Scientist: The target is the CRISPR-associated endoribonuclease Cas2: MRFNEYRIMWILVFFDLPTETALEKKAYARFRKELLKDGFTMFQFSIYIRHCPSRENMNVHVKRIKKMLPAKGHVGILKITDKQFGMMEIFYGKKKESGFVEPHQLELF

The starting antibody Fv is: VH: EVQLVQSGAEVKKPGSSVKVSCKASGGNFRKSIISWVRQAPGQGLEWMGAITLLVNAANYAQKFQGRVTITADESTSTAYMELSSLRSEDTAVYYCARNNNSTGSLDYWGQGTLVTVSS VL: NFMLTQPHSVSESPGKTVTISCTRSSGSIRSSFVQWYQQRPGSAPTTVIYEDDERASGVPDRFSGSIDSSSNSASLTISGLKTEDEADYYCQSHVKSTNQLIFGGGTKLTVL

The two are predicted to dock like this:
């Protein structure tokens, strides 16, 4: 029995931040760098993910993200179990691929 | 230190396929995005596609959709690019490259693999 | 998808300054970051500039990147030009919605 897939968590952070000015681009880059420092990995542009060994650990990182939110734009934070992460369907266009979540599928969240 | 080592040069006939390997060492392979970029003699860089290892999903340039397949084997830390229905125009140096998550740029490049397509 | 257009070649004397342009065909140059790569003959490319204007590690401060929204272009500027700067230079960006990487056509820099 694989209890780890219900205890292990993933955080998905997806954002739509303005980039119309140099200052806005710098804020975008700063937010991205803070996510990377906190152990997030780029999944695709504007979508970052982190593996968390427990719900308690996940909650720590969610709190940190909330403290570093940019002044402008939209940020979504999705928290799922490792089982849910592994069950995500991956598509490229209409063609389904095996393995983890395909970027086109994530755009629906 | 991240290092990418590619398979050796190949000579292929038109209509055949080629599969180029890219073995990574250093860094965290599973967290990487591996791109394939080709360069025909005297020409510029052309992005073919990439694989995001964490989700085992490939993304292809439209020009190569249907002819290119990018895969990886995490157990050997090796990415692969297979190009089918080869034509003489496919003669090029094929590079694998890994993005640097800190910068977002392609900072780690393999040595390149010359694929020559001739009859 | 968009195209990135670079001049085919540029040349300048040692000690002078050269600027290589990279013009985006559709959509705003600011919507995605621009990277710049240097490629010497027989070698793989190496990163010079990332995130529009950040120098990669080990790159001299005489290399700089910039964005001009009015011309919808990025630029790589090399001051104090040295003979070792002779190389091909590529700009690169990406299509935000599809994660497609786009390279410019490349610019051959000759140092006379």
């Amino acid at each position: 029995m694989r209890f780890n897939e219900y205890r292990i968590m993933w955080i998905l952070v997806f954002f739509d931040l303005p980039t119309e000015t140099a200052l806005e681009k710098k804020a975008y880059a700063r937010f991205r760098k803070e996510l990377l420092k906190d152990g997030f990995t780029m999944f695709q542009f504007s979508i970052y993910i982190r593996h968390c060994p427990s719900r308690e650990n996940m909650n720590v990182h969610v709190k940190r993200i909330k403290k570093m939110l940019p002044a402008k734009g939209h940020v979504g934070i999705l928290k799922i179990t490792d089982k849910q992460f592994g069950m995500m369907e991956i598509f490229y266009g209409k063609k389904k691929e095996s393995g983890f979540v395909e970027p086109h599928q994530l755009e629906l969240f | 230190e991240v290092q990418l080592v590619q398979s050796g040069a190949e000579v292929k006939k038109p209509g055949s396929s080629v599969k180029v390997s890219c073995k990574a060492s250093g860094g965290n392979f599973r967290k990487s995005i591996i791109s394939w970029v080709r360069q025909a003699p005297g020409q510029g860089l052309e992005w073919m596609g990439a694989i995001t290892l964490l989700v085992n999903a490939a993304n292809y340039a439209q020009k190569f959709q249907g002819r290119v397949t990018i895969t990886a084997d995490e157990s050997t830390s090796t990415a692969y690019m297979e190009l089918s229905s080869l034509r003489s125009e496919d003669t090029a140096v094929y590079y694998c490259a890994r993005n640097n998550n800190s910068t977002g740029s392609l900072d780690y490049w393999g040595q390149g693999t010359l694929v020559t397509v001739s009859s | 998808n968009f195209m990135l257009t670079q001049p085919h070649s540029v040349s300048e004397s040692p000690g002078k300054t050269v600027t290589i342009s990279c013009t985006r065909s559709s959509g705003s140059i600011r919507s995605s970051f621009v990277q710049w790569y240097q490629q010497r003959p027989g070698s793989a490319p190496t990163t010079v500039i990332y995130e529009d204007d950040e120098r990669a590690s080990g790159v001299p401060d005489r290399f700089s990147g910039s964005i001009d929204s009015s011309s919808n272009s990025a630029s790589l500027t090399i001051s104090g030009l040295k003979t070792e700067d002779e190389a091909d230079y590529y700009c690169q960006s990406h299509v935000k919605s599809t994660n497609q990487l786009i390279f410019g056509g490349g610019t051959k820099l000759t140092v006379l």

All structures and binding effects discussed here are inferred by computation rather than measured.

The first trial is H:valine 55 to isoleucine (H: and L: mark the antibody's heavy and light chains, target residues have no prefix, and each chain is numbered sequentially). The valine rests against Phe43 and Phe100. Better binder, worse binder, or equivalent?

Colleague: Equivalent, by prediction, so the starting design remains the incumbent. Isoleucine keeps those contacts and reaches Ile90, suggesting that this hydrophobic patch has room for an extra methyl group without rewarding it.

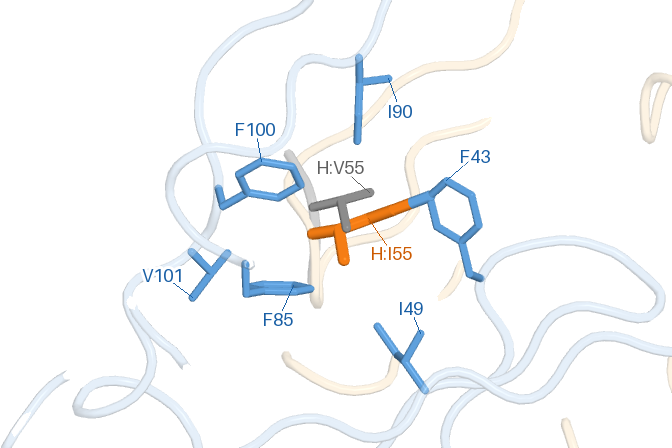
H:valine 55 to isoleucine near Phe43, Ile90 and Phe100, with the old side chain gray, the new one orange and target residues blue. These views use one predicted model apiece and draw its polar contacts as dashes; the text counts only contacts that most of the models share.

Scientist: Take L:serine 31 to proline, L:phenylalanine 33 to tyrosine and L:glutamate 51 to glutamine. The serine grazes Thr19, the phenylalanine lies against Lys25, Tyr28 and Ala29, and the glutamate forms salt bridges with Arg32 and Lys33. Claim: this variant binds better. Agree or disagree?

Colleague: Disagree; it is predicted to bind far worse. No reliable bound structure emerges, so contacts cannot identify the cause.

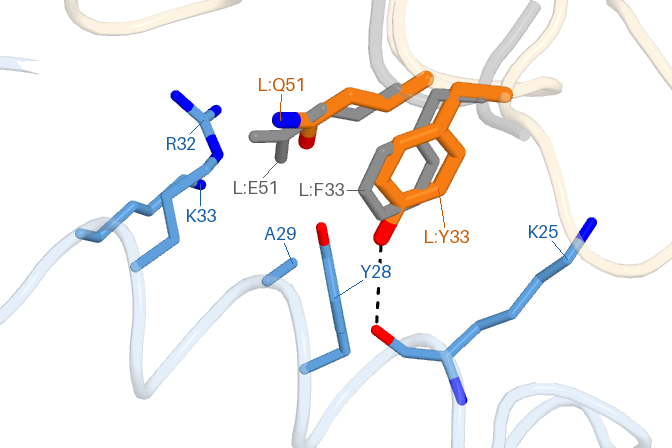
L:phenylalanine 33 to tyrosine and L:glutamate 51 to glutamine, with Lys25, Tyr28, Ala29, Arg32 and Lys33.

Scientist: L:Asp53 forms a salt bridge with Lys26. Should L:aspartate 53 to glutamate bind worse than the incumbent?

Colleague: No, it is expected to bind about the same. The salt bridge survives, so either length of acid seems to fit.

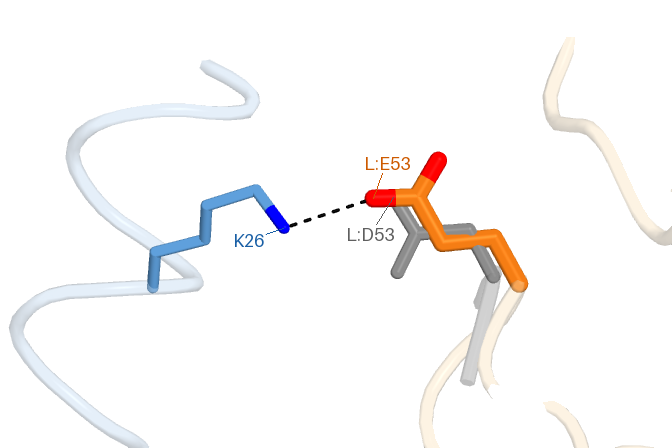
L:aspartate 53 to glutamate beside Lys26.

Scientist: Would L:phenylalanine 33 to tyrosine be worth keeping alone, where the ring meets Lys25, Tyr28 and Ala29?

Colleague: No, predicted binding declines. The complex cannot be modelled with confidence, but the added hydroxyl may be hard to accommodate against this helix.

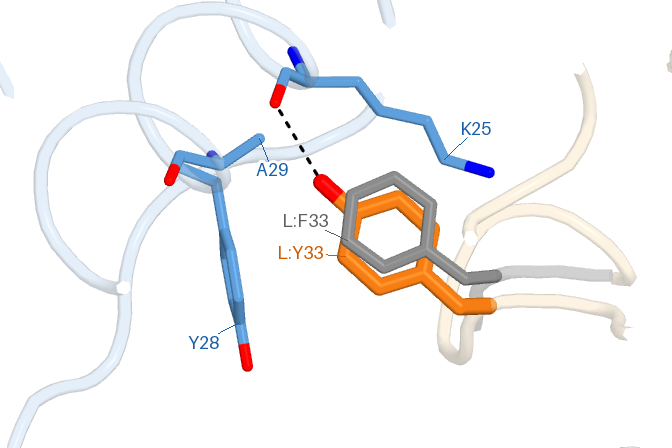
L:phenylalanine 33 to tyrosine with Lys25, Tyr28 and Ala29.

Scientist: Evaluate H:alanine 58 to asparagine, where the alanine only brushes Tyr92 and Glu97. Better, worse, or equivalent?

Colleague: Equivalent in the predictions. Asparagine settles against Glu97, apparently adding little.

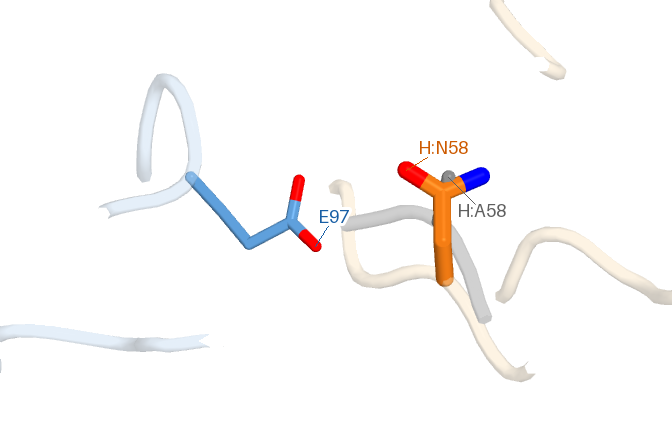
H:alanine 58 to asparagine beside Glu97.

Scientist: L:Ile29 has only glancing contact with Lys25. Suppose I claim that L:isoleucine 29 to valine binds better.

Colleague: I disagree; computed binding is about equal. The valine's backbone hydrogen-bonds to Lys25, and the side chain probably contributes little directly.

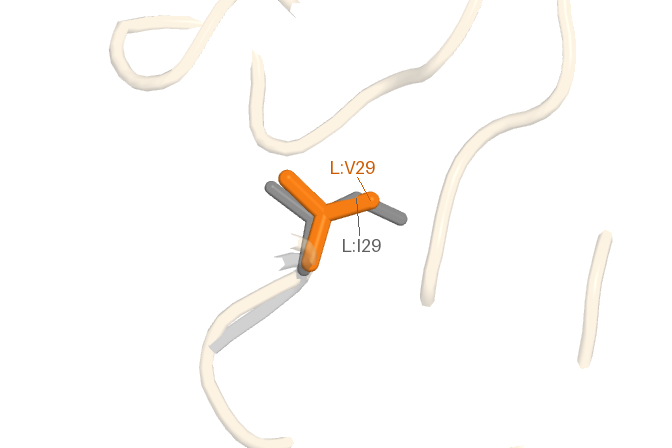
L:isoleucine 29 to valine, with no target residue near enough to draw.

Scientist: Combine H:valine 55 to isoleucine, L:serine 32 to leucine and L:asparagine 99 to phenylalanine. The valine touches Phe43 and Phe100, and the serine's backbone bonds to Lys25. The asparagine lies against Gln44 and Phe45, hydrogen-bonding to the former and the latter's backbone. Should this bind worse?

Colleague: No, the prediction is about the same. Isoleucine adds Ile90, leucine keeps the backbone bond, and phenylalanine retains only the packing against Phe45. L:Arg30 loses its bond to Thr19. Added nonpolar contact may offset the lost hydrogen bonds.

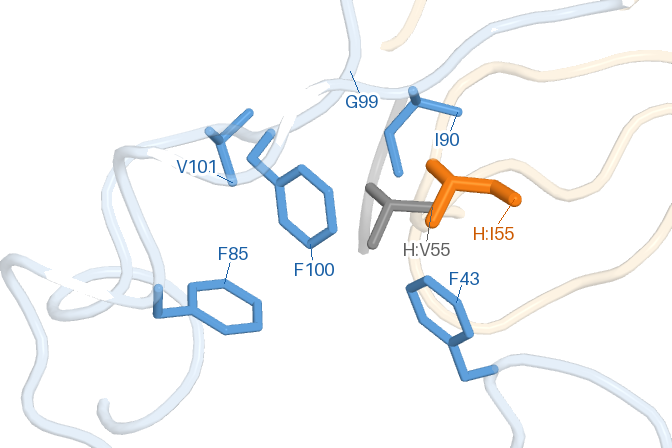
H:valine 55 to isoleucine among Phe43, Phe85, Ile90 and Phe100.

Scientist: H:Asn101 touches Leu36, and its backbone bonds to Arg32. Would H:asparagine 101 to glutamine be worth adopting?

Colleague: Yes, predicted binding improves, making this the incumbent. Glutamine keeps those contacts, lies against Met42 and hydrogen-bonds to the Met42 backbone. Its own backbone also bonds to Tyr48, while H:Gln65 loses a bond to Tyr92. The extra methylene probably brings the amide within reach of the target's strand.

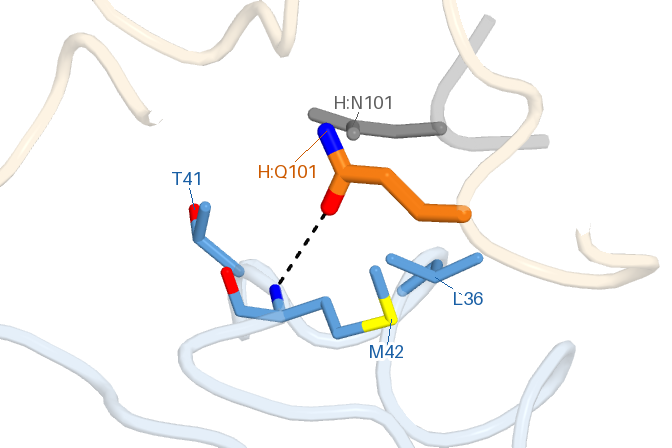
H:asparagine 101 to glutamine with Leu36, Thr41 and Met42.

Scientist: Evaluate H:valine 55 to asparagine, H:asparagine 59 to methionine and L:histidine 94 to leucine together. The valine touches Phe43, the asparagine contacts and hydrogen-bonds to Tyr92, and the histidine meets Phe45. Better, worse, or equivalent?

Colleague: Worse, as modelled. H:Asn55 touches Phe43 and Phe100 and bonds to the Phe43 backbone, but methionine only grazes Tyr92 and leucine has no lasting contact. L:Asn99 also loses its bond to the Phe45 backbone. Looser contact around Tyr92 and Phe45 could explain the decline, though no mutation is isolated.

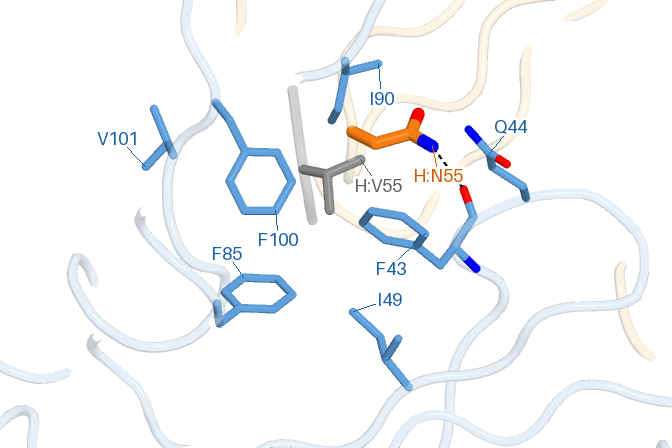
H:valine 55 to asparagine near Phe43, Gln44, Ile90 and Phe100.

Scientist: L:Arg30 bonds through its backbone to Thr19 and Lys25, while its side chain touches Glu20 and bonds to that residue's backbone. Claim: L:arginine 30 to histidine binds better. Agree?

Colleague: No, predicted binding is about equal. Histidine loses Glu20 but keeps the bonds to Thr19 and Lys25, suggesting that the arginine side chain is dispensable.

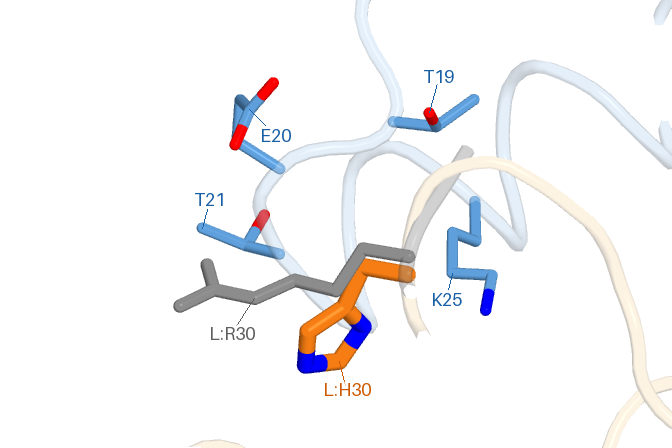
L:arginine 30 to histidine with Thr19, Glu20, Thr21 and Lys25.

Scientist: The backbone of L:Ser32 bonds to Lys25. Should L:serine 32 to aspartate bind worse?

Colleague: No, it is expected to match the incumbent. Aspartate merely skims Lys25, L:Arg30 and L:Asn99 lose hydrogen bonds, and L:Lys96 gains contact with Phe45. These contacts do not readily explain the tie.

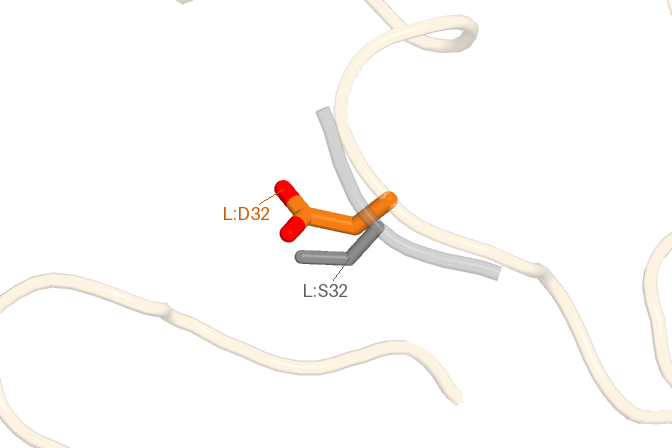
L:serine 32 to aspartate, with no target residue within drawing distance.

Scientist: H:Asn99 has no consistent contact with the target. Would H:asparagine 99 to leucine be worth keeping?

Colleague: Yes, computed binding improves, and it joins H:Gln101 in the incumbent. Leucine rests against Met42, and L:Lys96 gains a salt bridge with Asp16. A hydrophobic side chain probably suits this nonpolar surface better than an amide, which is costly to strip of water.

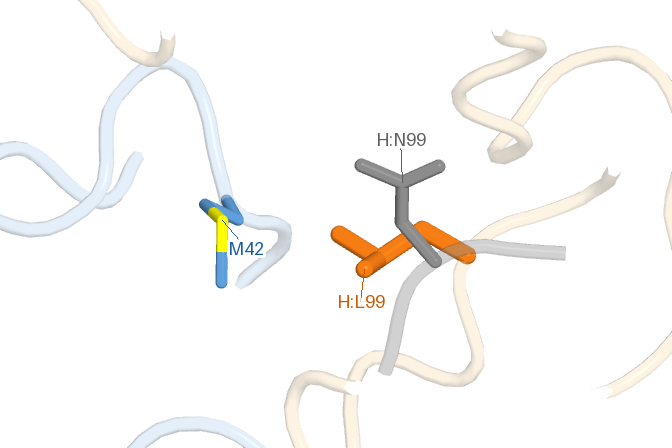
H:asparagine 99 to leucine beside Met42.

Scientist: Evaluate H:arginine 30 to glutamine, L:arginine 30 to tyrosine and L:histidine 94 to tyrosine. H:Arg30 touches Val101, L:Arg30 engages Thr19, Glu20 and Lys25, and L:His94 meets Phe45. Better, worse, or equivalent?

Colleague: Equivalent, by prediction. Glutamine loses contact, L:Tyr30 keeps its own backbone bonds and lies along Glu20, Thr21 and Lys25, and L:Tyr94 retains Phe45. The new packing may balance losses elsewhere, including H:Leu99 against Met42 and the salt bridges to Arg32 and Asp16.

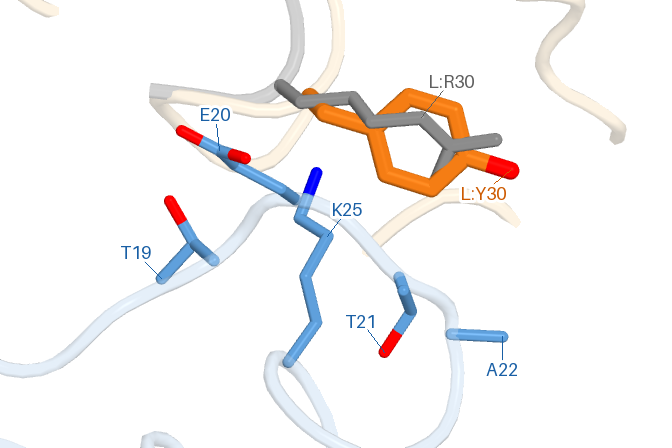
L:arginine 30 to tyrosine with Thr19, Glu20, Thr21 and Lys25.

Scientist: Take L:aspartate 53 to phenylalanine, L:glutamate 54 to histidine and L:serine 97 to methionine. Both acids pair with Lys26, and the serine brushes Gln44. Do you agree that this binds better?

Colleague: No, it is modelled as about equal. The Lys26 salt bridges vanish, while methionine touches Asp16 and Ser46 and bonds through its backbone to Gln44 and Ser46. Either those bridges matter little or the methionine compensates.

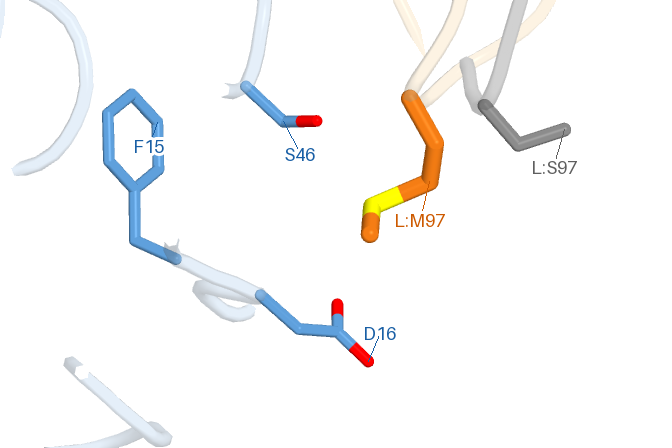
L:serine 97 to methionine with Phe15, Asp16 and Ser46.

Scientist: Should L:histidine 94 to glutamate bind worse, given that the histidine rests against Phe45?

Colleague: No, predicted binding is about the same. Glutamate also meets Phe45, so a ring seems unnecessary here. Elsewhere, backbone bonds to Arg32 and the Asp16 salt bridge give way to bonds with Lys33 and Ser98.

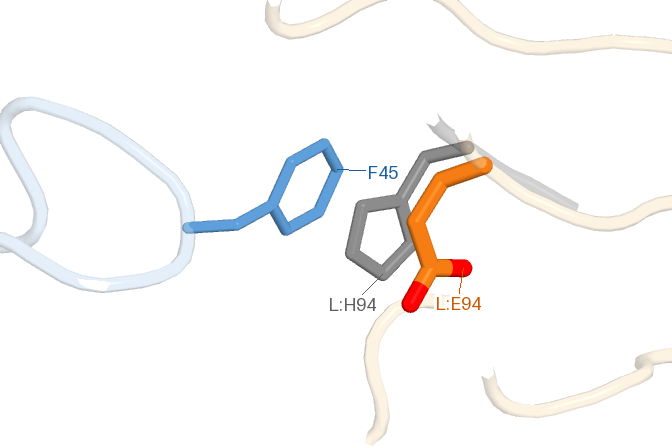
L:histidine 94 to glutamate beside Phe45.

Scientist: H:Ala57 touches Ile90. Would H:alanine 57 to leucine be worth adopting?

Colleague: Not especially; computed binding hardly moves. Leucine reaches Glu97 as well, but H:Val55 loses Ile90, so the added bulk may simply redistribute the packing.

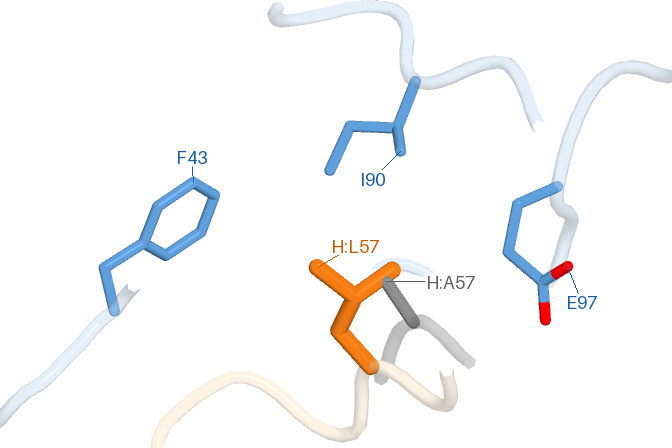
H:alanine 57 to leucine with Phe43, Ile90 and Glu97.

Scientist: Evaluate H:threonine 52 to serine, L:tyrosine 50 to leucine and L:aspartate 53 to asparagine. The threonine touches Phe43, the framework tyrosine grazes Lys33, and the aspartate pairs with Lys26. Better, worse, or equivalent?

Colleague: Better in the predictions, so all three enter the incumbent. Serine only brushes Met42 and Phe43, and the other new residues make no lasting contact. Elsewhere, H:Leu99 shifts from Met42 to Phe45, L:Lys96 bonds to the Leu17 backbone, and the L:Ser97 backbone bonds to Ser46, while salt bridges to Arg32 and Lys26 disappear. The mutated residues' contacts do not explain the gain; perhaps smaller side chains let the loops settle differently.

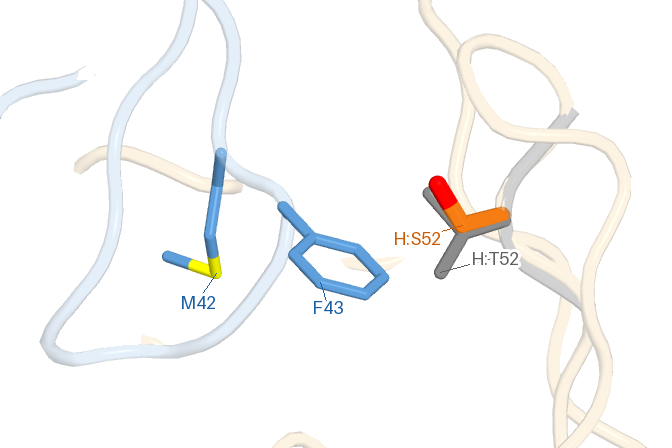
H:threonine 52 to serine with Met42 and Phe43.

Scientist: Take H:valine 55 to isoleucine, H:glutamine 101 to asparagine and L:lysine 96 to arginine. The valine touches Phe43 and Ile90, the glutamine engages Arg32, Leu36 and Met42, and the lysine bonds to the Leu17 backbone. Claim: this binds better. Agree or disagree?

Colleague: Disagree; predicted binding is far worse. Isoleucine adds Phe100, and arginine keeps Leu17 and adds Tyr28. Asparagine still touches Met42 but misses its backbone, while H:Ile33 loses Met42 and H:Leu54 loses Trp10. The shorter amide is the leading suspect, since lengthening it helps on its own, though the other mutations may contribute.

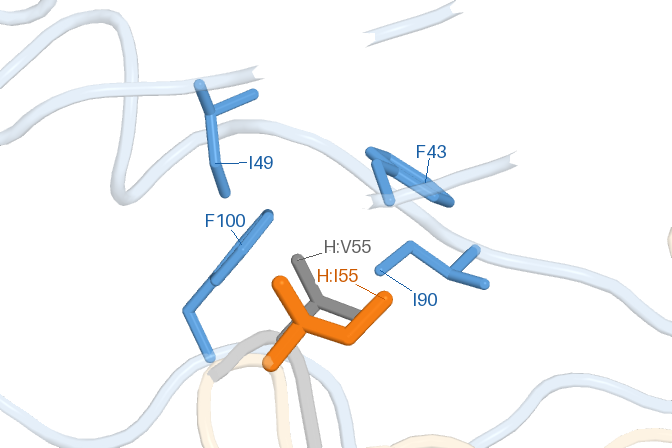
H:valine 55 to isoleucine with Phe43, Ile49, Ile90 and Phe100.

Scientist: Which design ranks highest overall?

Colleague: The incumbent, with H:Ser52, H:Leu99, H:Gln101, L:Leu50 and L:Asn53. It is predicted to bind far better than the start, with a confidently modelled interface: VH: EVQLVQSGAEVKKPGSSVKVSCKASGGNFRKSIISWVRQAPGQGLEWMGAISLLVNAANYAQKFQGRVTITADESTSTAYMELSSLRSEDTAVYYCARLNQSTGSLDYWGQGTLVTVSS VL: NFMLTQPHSVSESPGKTVTISCTRSSGSIRSSFVQWYQQRPGSAPTTVILEDNERASGVPDRFSGSIDSSSNSASLTISGLKTEDEADYYCQSHVKSTNQLIFGGGTKLTVL

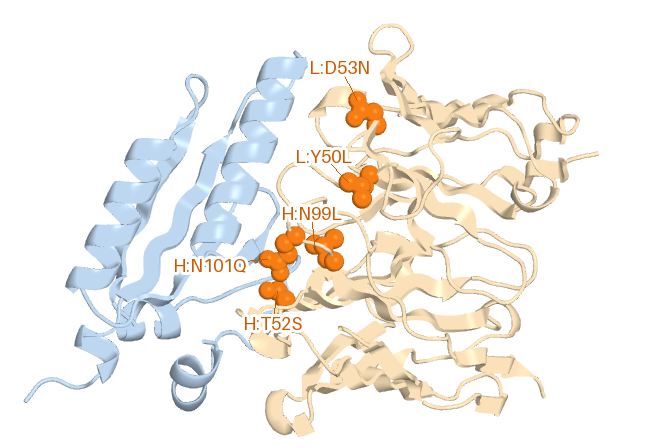
The whole final complex, with the target pale blue, the binder pale orange and side chains differing from the start as orange spheres.

Scientist: What does this target want from a binder?

Colleague: The predictions favor nonpolar contact around Met42, Phe43 and Phe45, together with hydrogen bonds to the target's backbone. The clearest preferences are H:Gln101, an amide long enough to reach the Met42 backbone, and the hydrophobic H:Leu99. Aliphatic H:Ile33, H:Leu54, H:Val55 and L:Leu101 supply the surrounding packing. L:Phe33 covers the helix at Tyr28, flanked by L:Glu51 and L:Asp52, which pair with Lys33 and Lys25. H:Ser52, L:Leu50 and L:Asn53 are supported only as a set.

The salt bridges to Lys26 appear expendable, L:Arg30 tolerates aromatic replacements, and extra bulk at H:Val55 or H:Ala57 brings no clear gain. The predictions argue against adding a hydroxyl to L:Phe33, shortening H:Gln101 or, less certainly, loosening contact with Phe45 and Tyr92 together.